Designing a small helical binder for a Sorangium FHA domain protein

The target is an FHA domain protein from Sorangium, and the sequence used here may be just one domain of it.

Target sequence: MRGRDATAKVPPWTVRGAGSAYTRRIVEDSGDIIELARVMPRDRFVRQVTNLLLVVSEAGPDNQQIAFRTVAASPAAHRKPPPPPGPASEVFQLVKAKGNPYLDQISVGRTRNCDVVLRHPSVSKLHAHFRRNEQGQLVLIDNGSQNGTRVNGKLLSESEPQEVSVGDVIQFGRLTTSLLDAAALFDLVREQARLARDQANR

Starting binder, 79 residues: MTLKEFEEKYEEELDKLAKGETTEEERREFMREVLNIDFDDDGREEISTMLIVMAVHARKYGEYEFAKKLSEKAKKLDQ

Modelled complex:
């Protein structure tokens, strides 16, 4: 509403999906998003899954191929494709957890009081956070994490905002994730399923 | 039955199902009941989507026959 300073205020993190209350609750739980992408028509999936996602890669941050390609690649000509989701991939939505403070930020860390809880030993308790800058761009900030935060292989300086976009590979310590929207996740899940069928048919 | 009527009538069952707080018997009985409901043509896309989501949830609990039937019911609504 206009009472929120009608000027360039950053919008809330949570965008409510369409559909039944039950559908919205299941999507908010995040546990079934990859399976929903496998079975739901694309247009419905995109309408239901309205928040940005961190999708955990099975490859992990120690994958030398990812790090090697980042160092060796031309800066502008190489877009590192996000790792495909695997059977054990976890999906986290960038939403404010109920009751957590600082509504303009999404905290990321190992402890249960973070908005995004990454249960990996290399992830610091209060590892990093997302926010939007004054231009509405999504930025990621490392909070002085023990093992660092990398975006597309680049180690972030503590407390310095780094712009991030859909398709970026973000490492929280040794945990590798991809930043995706619903459409990007859907397309990756469906391509992975196609490739698996092709391999099984060989 | 309309989607609104369904959600009002089964509010407690849907809440428990979403929270994972159902017993196996409660879950099966509810899914059987849902399969027997004649849903109105109003809101067919939303109802079909809800049934797809329920089918995914059913598979998570190993309820493969209910998942198949829920998916089939969703497809019929989409025709």
């Amino acid at each position: 509403m206009r009472g929120r300073d009608a000027t360039a205020k950053v919008p809330p993190w949570t965008v409510r999906g369409a559909g039944s209350a039950y559908t919205r609750r299941i999507v908010e739980d995040s546990g079934d998003i990859i399976e929903l992408a496998r079975v739901m028509p694309r247009d419905r999936f995109v309408r239901q899954v309205t928040n940005l996602l961190l999708v955990v890669s099975e490859a992990g941050p120690d994958n030398q191929q990812i790090a090697f390609r980042t160092v060796a690649a031309s800066p502008a000509a190489h877009r590192k494709p996000p790792p495909p989701p695997g059977p054990a991939s976890e999906v986290f939505q960038l939403v404010k957890a109920k009751g957590n403070p600082y509504l303009d930020q999404i905290s990321v860390g190992r402890t249960r009081n973070c908005d995004v809880v990454l249960r990996h030993p290399s992830v610091s308790k209060l590892h990093a956070h997302f926010r939007r800058n004054e231009q509405g761009q999504l930025v990621l900030i490392d909070n002085g994490s023990q093992n660092g935060t990398r975006v597309n292989g680049k180690l972030l300086s503590e407390s310095e905002p780094q712009e991030v976009s859909v398709g970026d590979v973000i490492q929280f310590g040794r945990l590798t994730t991809s930043l995706l929207d619903a459409a990007a996740l859907f397309d990756l899940v469906r391509e992975q399923a196609r490739l698996a069928r092709d391999q099984a048919n060989r | 039955m309309t989607l609104k009527e369904f959600e009002e009538k089964y509010e407690e069952e849907l809440d428990k199902l979403a929270k994972g707080e159902t017993t196996e018997e409660e879950r099966r009985e509810f899914m059987r009941e849902v399969l027997n409901i004649d849903f109105d043509d109003d809101g067919r896309e939303e109802i079909s989507t809800m049934l797809i989501v329920m089918a995914v949830h059913a598979r998570k609990y190993g309820e493969y026959e209910f998942a198949k039937k829920l998916s089939e019911k969703a497809k019929k609504l989409d025709q």

The site is mostly helical. Target Tyr22, Ile26, Leu36 and Met40 offer nonpolar surface, while target Arg25, Arg44 and Arg47 supply positive charge. The binder meets it mainly with helices 1 and 3.

Each candidate edits the best binder so far, called the parent. All structures and binding outcomes here are computational estimates, and none has been measured.

1. With p.Lys4Arg, is predicted binding tightened or loosened? Prediction: Seemingly neither. This helix 1 position keeps its positive charge, and neither side chain makes a steady contact with the target. The parent stays.

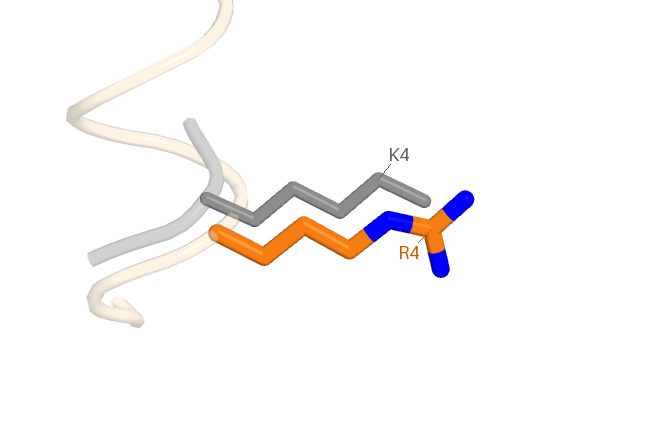
The p.Lys4Arg edit, with the old side chain gray and the new one orange; target residues, blue in close-ups, are too distant to appear. Each close-up shows one of several predicted models, with close polar atoms joined by dashes; the description keeps to bonds found in a majority of the models.

2. Do p.Leu17Ile, p.Gly43Asp and p.Asp78Ser sacrifice predicted binding strength? Prediction: Yes, strength is sacrificed, and the parent stays. In the parent, binder Leu17 rests against target Tyr22, and binder Asp78 in helix 4 forms a salt bridge with target Arg44. Binder loop residue Gly43 has no steady partner. Serine cannot keep the charge pair, which may matter, but the candidate cannot be placed reliably on the target.

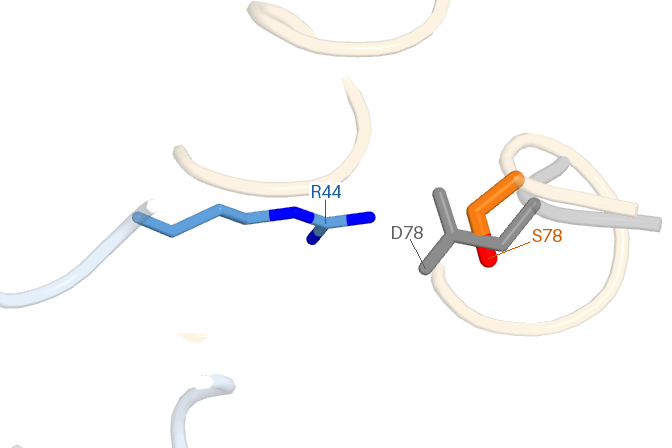
The p.Asp78Ser edit with target Arg44.

3. Is the variant with p.Thr49Asp, p.Ile52Thr and p.His57Asn expected to bind less well than the parent? Prediction: No, it binds better and becomes the parent. All three edits lie in helix 3. Like the threonine before it, binder Asp49 touches target Met40, and it adds a salt bridge to target Arg44 and a hydrogen bond to target Gln48. Binder Glu45 gives up its own bridge to that arginine. Binder Thr52 settles against target Val39, while position 57 loses its hydrogen bond to target Tyr22. The carboxylate looks well suited to its neighbours, though the gain belongs to the set.

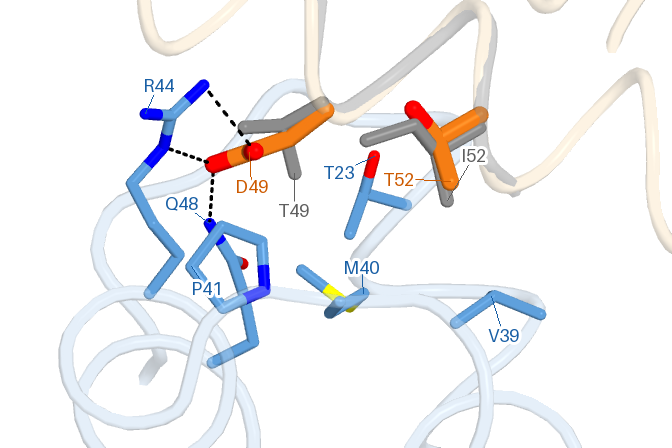
The p.Thr49Asp and p.Ile52Thr edits with target Val39, Met40, Arg44 and Gln48.

4. After p.Asp15Asn, p.Ala18Leu, p.Glu45Arg and p.Asp49His, does predicted binding go down? Prediction: Yes, sharply, so the parent stays. Binder Asp15, Glu45 and Asp49 pair with target Arg25, Arg47 and Arg44 respectively, and binder Ala18 fits against target Tyr22 and Arg25. The candidate has no trustworthy bound structure. Removing three acids and adding a positive charge probably suits these arginines poorly.

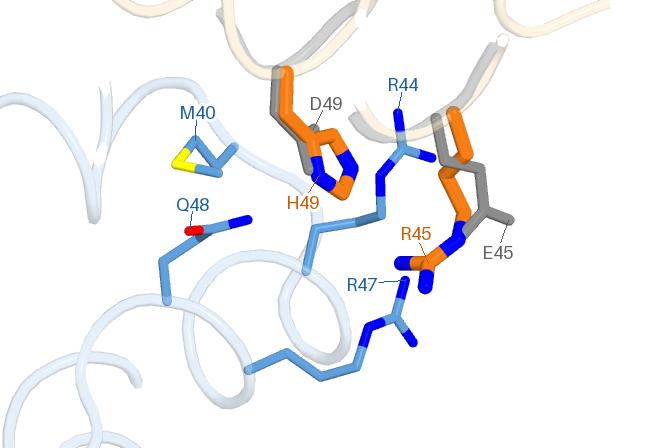
The p.Asp49His and p.Glu45Arg edits, laid onto the parent's pose, with target Met40, Arg44, Arg47 and Gln48.

5. How do p.Thr22Ser, p.Asp49Thr and p.Asn57His affect this binder? Prediction: It probably underperforms the parent, which stays. Binder Thr49 hydrogen bonds to target Arg44 but cannot form aspartate's salt bridge. The restored binder His57 only grazes the target, and binder loop position 22 has no steady contact either way. This points toward a preference for Asp49 without isolating it.

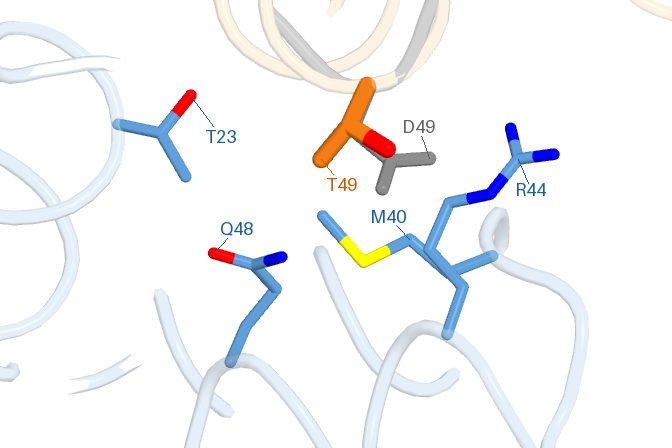
The p.Asp49Thr edit with target Thr23, Met40, Arg44 and Gln48.

6. With p.Glu63Asn, is modelled binding tightened or loosened? Prediction: Loosened, by the look of it, and the edit is dropped. Neither residue at this loop position engages the target. Elsewhere, binder Val53 and Val56 lose contact with target Thr23 and Leu36 respectively, but the contacts do not show why.

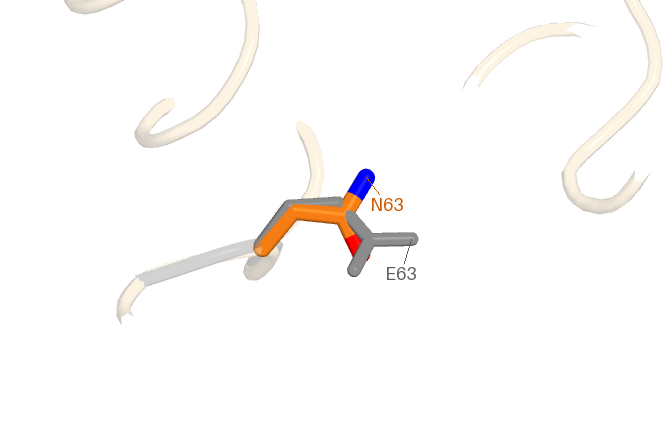
The p.Glu63Asn edit, with the parent laid onto the new pose and no target residue near enough to draw.

7. Do p.Glu7Arg, p.Glu45Pro and p.Val53Lys sacrifice computed binding strength? Prediction: Yes, a great deal, and the parent stays. In the parent, binder Glu7 hydrogen bonds to the backbone of target Ala21, and binder Glu45 pairs with target Arg47. Binder Val53 nestles among target Tyr22, Thr23, Ile26 and Leu36. No dependable pose emerges for the candidate. Lysine may bury a charge in that largely nonpolar patch, and proline may disturb helix 3.

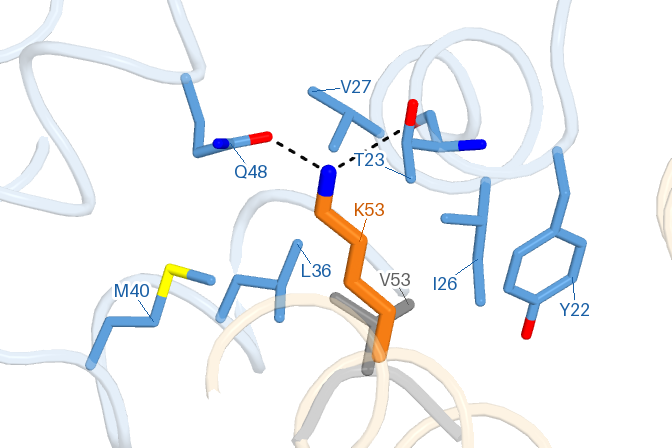
The p.Val53Lys edit with target Tyr22, Thr23, Ile26, Val27 and Leu36.

8. Is the variant with p.Leu3Ala, p.Lys4Arg, p.Leu51Phe and p.Tyr61Asn expected to bind less well than the parent? Prediction: No, it binds better, and all four edits carry forward. Shortening binder Leu3 removes its contact with target Ser20, and none of the new side chains steadily touches the target. Elsewhere, binder Asn57 meets target Ile26 and binder Lys60 hydrogen bonds to the backbone of target Ser30, while some packing around target Tyr22 disappears. The benefit may be indirect.

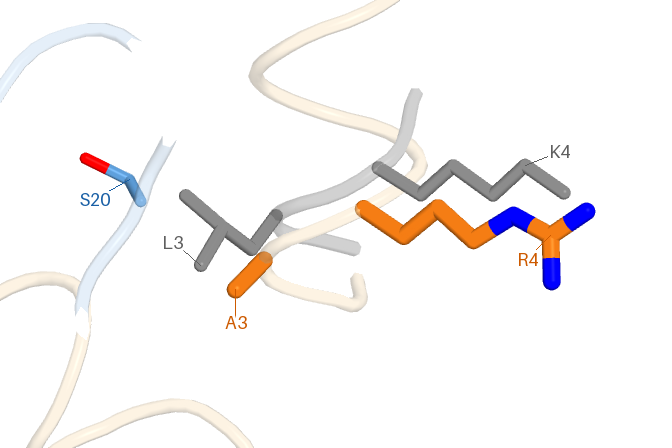
The p.Leu3Ala and p.Lys4Arg edits with target Ser20.

9. After p.Asp49Gln, p.Met50Thr, p.Val56Leu and p.Asp78Lys, does predicted binding fall? Prediction: Yes, steeply, and the parent stays. Binder Asp49 and Asp78 both pair with target Arg44, so these edits remove two of its partners and introduce a like charge. They also alter binder Met50, which lies against target Tyr22, and binder Val56, against target Glu35 and Leu36. With the candidate's placement uncertain, charge mismatch is only a plausible cause.

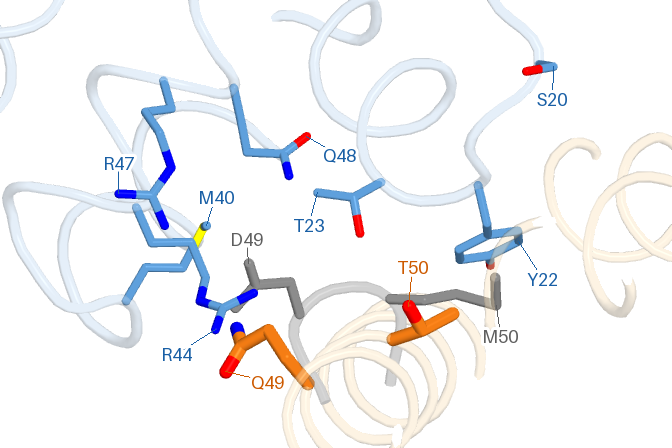
The p.Asp49Gln and p.Met50Thr edits with target Tyr22, Met40, Arg44 and Gln48.

10. How does p.Ser48Asn affect this binder? Prediction: It probably underperforms the parent and is set aside. Binder Ser48 in helix 3 hydrogen bonds to target Arg44, whereas asparagine only brushes it. Both are polar, so the short hydroxyl side chain seems to offer the better geometry.

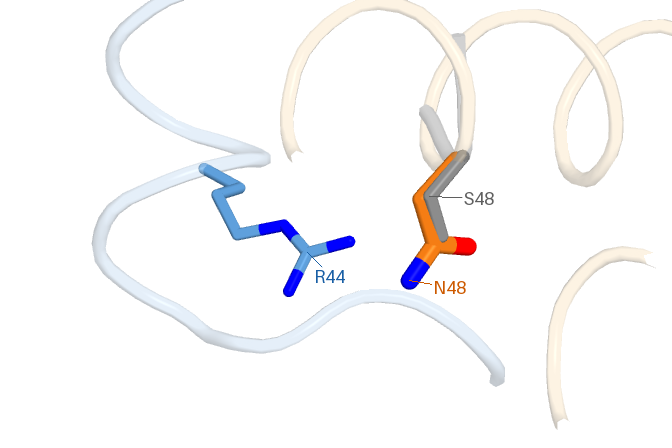
The p.Ser48Asn edit with target Arg44.

11. With p.Arg4Lys, p.Phe51Leu, p.Thr52Ile and p.Asn61Tyr, is predicted binding tightened or loosened? Prediction: Greatly loosened, it appears, and the parent stays. All four edits restore starting residues. Only position 52 reaches the target, lightly in either form. Binder Asn57 and Lys60 lose the contacts gained in candidate 8, and binder Val53 leaves target Leu36. The group may influence how helix 3 sits.

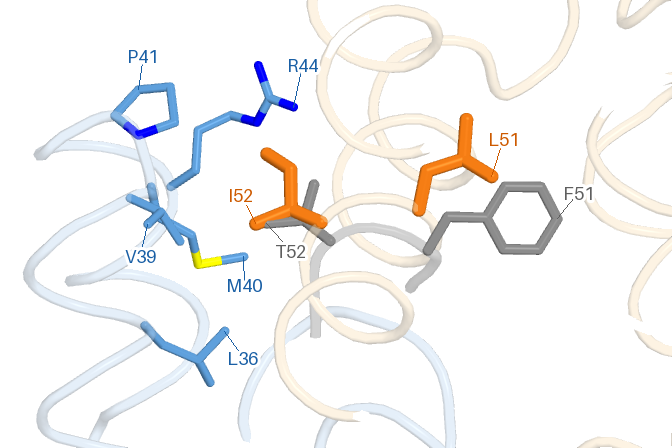
The p.Thr52Ile and p.Phe51Leu edits with target Leu36, Val39, Met40, Pro41 and Arg44.

12. Do p.Ala3Leu, p.Lys19Ala and p.Thr22Ser sacrifice modelled binding strength? Prediction: No, strength is roughly preserved, and the parent stays. Binder Leu3 regains target Ser20, binder Ala19 removes a positive charge near target Arg25, and binder position 22 remains unengaged. The first two changes sound helpful, yet the set brings no clear gain.

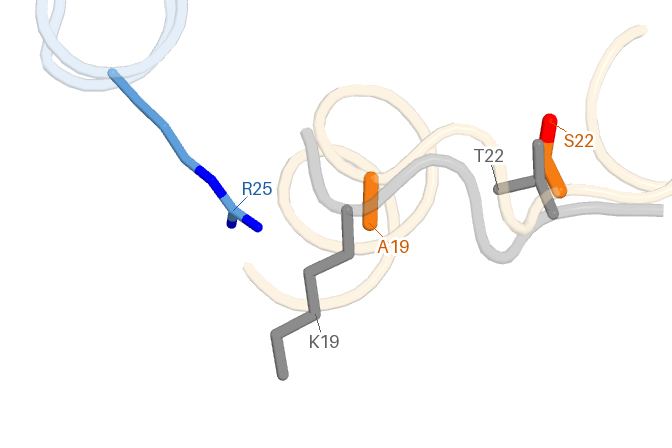
The p.Lys19Ala and p.Thr22Ser edits with target Arg25.

13. Is the p.Met31Phe variant expected to bind less well than the parent? Prediction: Yes, far less well, and the edit is dropped. This helix 2 position has no steady target contact before or after. Packing changes elsewhere, with binder Val53 losing target Thr23 and Leu36. Perhaps the rigid ring rearranges the binder's own helices.

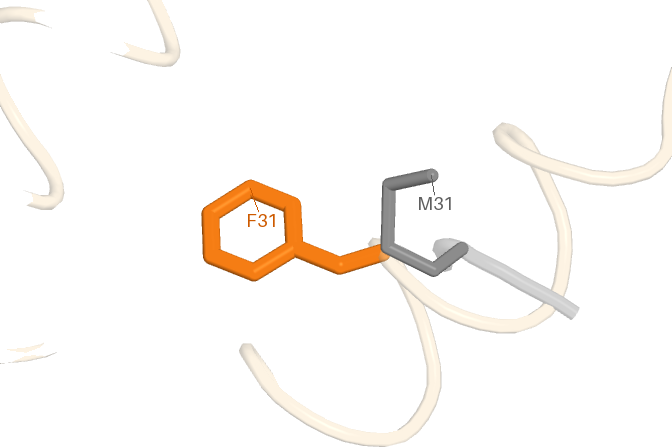
The p.Met31Phe edit, with no target residue near enough to draw.

14. After p.Leu14Thr, p.Asp15Ala, p.Leu17Pro and p.Lys19Glu, does computed binding go down? Prediction: Yes, a long way, and the parent stays. The pose shifts, binder positions 14, 18 and 54 lose their packing against target Tyr22, and binder Asp15's salt bridge to target Arg25 disappears. The new Glu19 finds no steady partner. Proline may also distort helix 1.

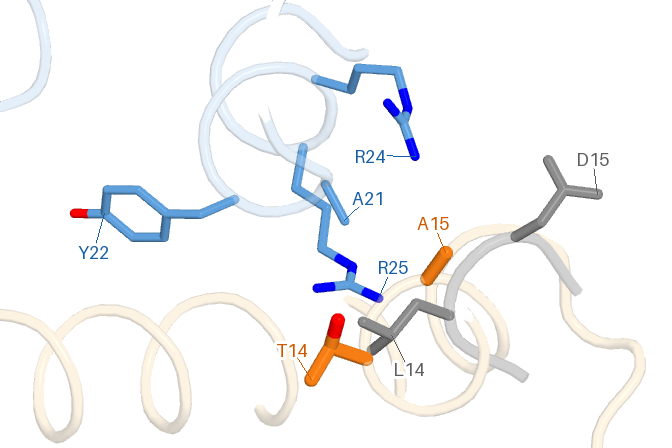
The p.Leu14Thr and p.Asp15Ala edits with target Ala21, Tyr22, Arg24 and Arg25.

15. How do p.Tyr10His, p.Gly43Asp and p.Glu65Asp affect this binder? Prediction: It probably matches the parent, which stays. None of these positions steadily touches the target in either form. Tolerance of Asp43 here hints that the other edits caused candidate 2's decline, although the parent differs.

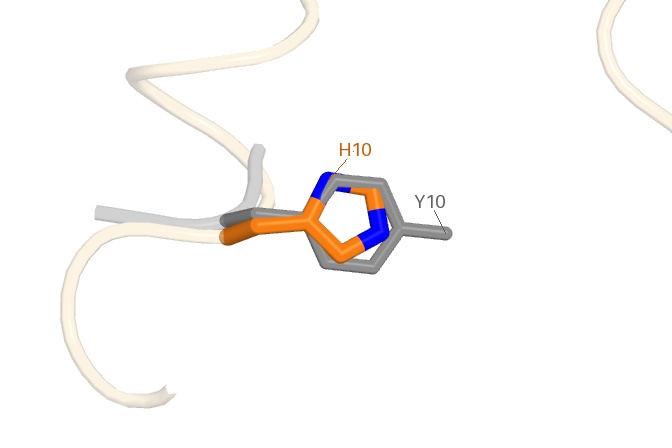
The p.Tyr10His edit, with no target residue close enough to show.

16. With p.Arg27Gln, is predicted binding tightened or loosened? Prediction: Tightened, by the look of it, giving a new parent. Binder Arg27 in helix 2 has no steady contact, and glutamine only skims target Ile26, but the pose shifts. Binder Glu7 and Leu14 now meet target Trp13, and Glu7 hydrogen bonds to target Tyr22, while binder Asp15 loses its bridge to target Arg25. The gain plausibly comes from this repositioning.

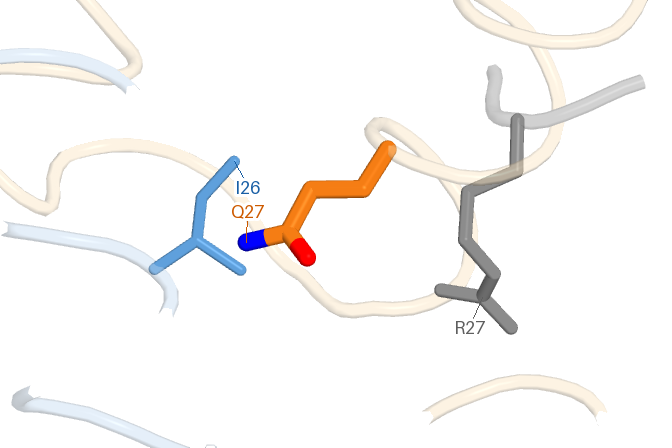
The p.Arg27Gln edit with target Ile26, the parent laid onto the new pose.

17. Does p.Glu45Lys sacrifice predicted binding strength? Prediction: Yes, a great deal, and the parent stays. Lysine at this helix 3 position still lies against target Arg44 and makes a backbone hydrogen bond with it, but glutamate's salt bridge to target Arg47 is gone. As a lone edit, this is good evidence that a positive charge fits poorly beside these arginines.

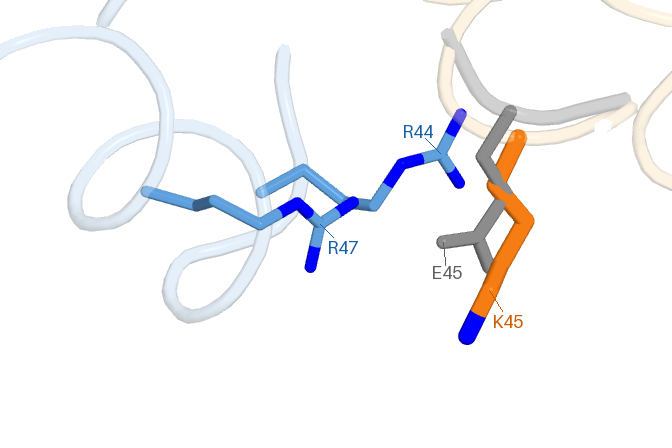
The p.Glu45Lys edit with target Arg44 and Arg47.

The best design is candidate 16, with a confidently modelled interface and predicted binding far better than the start. It carries p.Leu3Ala, p.Lys4Arg, p.Arg27Gln, p.Thr49Asp, p.Leu51Phe, p.Ile52Thr, p.His57Asn and p.Tyr61Asn.

Final sequence: MTAREFEEKYEEELDKLAKGETTEEEQREFMREVLNIDFDDDGREEISDMFTVMAVNARKNGEYEFAKKLSEKAKKLDQ

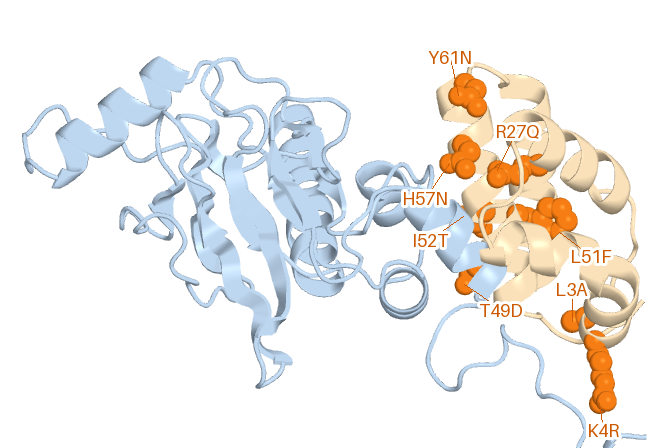
The final complex, with the target pale blue, the binder pale orange and side chains that differ from the start as orange spheres.

The predictions favor acidic binder residues facing target Arg44 and Arg47, namely Glu45, Asp49 and Asp78, supported by a small hydrogen-bonding Ser48. They also favor nonpolar side chains at binder Leu14, Leu17, Ala18, Met50, Val53 and Val56, covering target Trp13, Tyr22, Ile26 and Leu36, though these positions are tested only in groups. At the edge, they prefer glutamine to arginine at binder position 27, and they favor Arg4, Phe51, Thr52 and Asn61 as a set.

They disfavor positive charge facing the arginine pair, and sets of edits that put charge at binder position 53 or proline in the contacting helices. Residues away from the interface need care too, since the predictions prefer binder Met31 to phenylalanine and Glu63 to asparagine.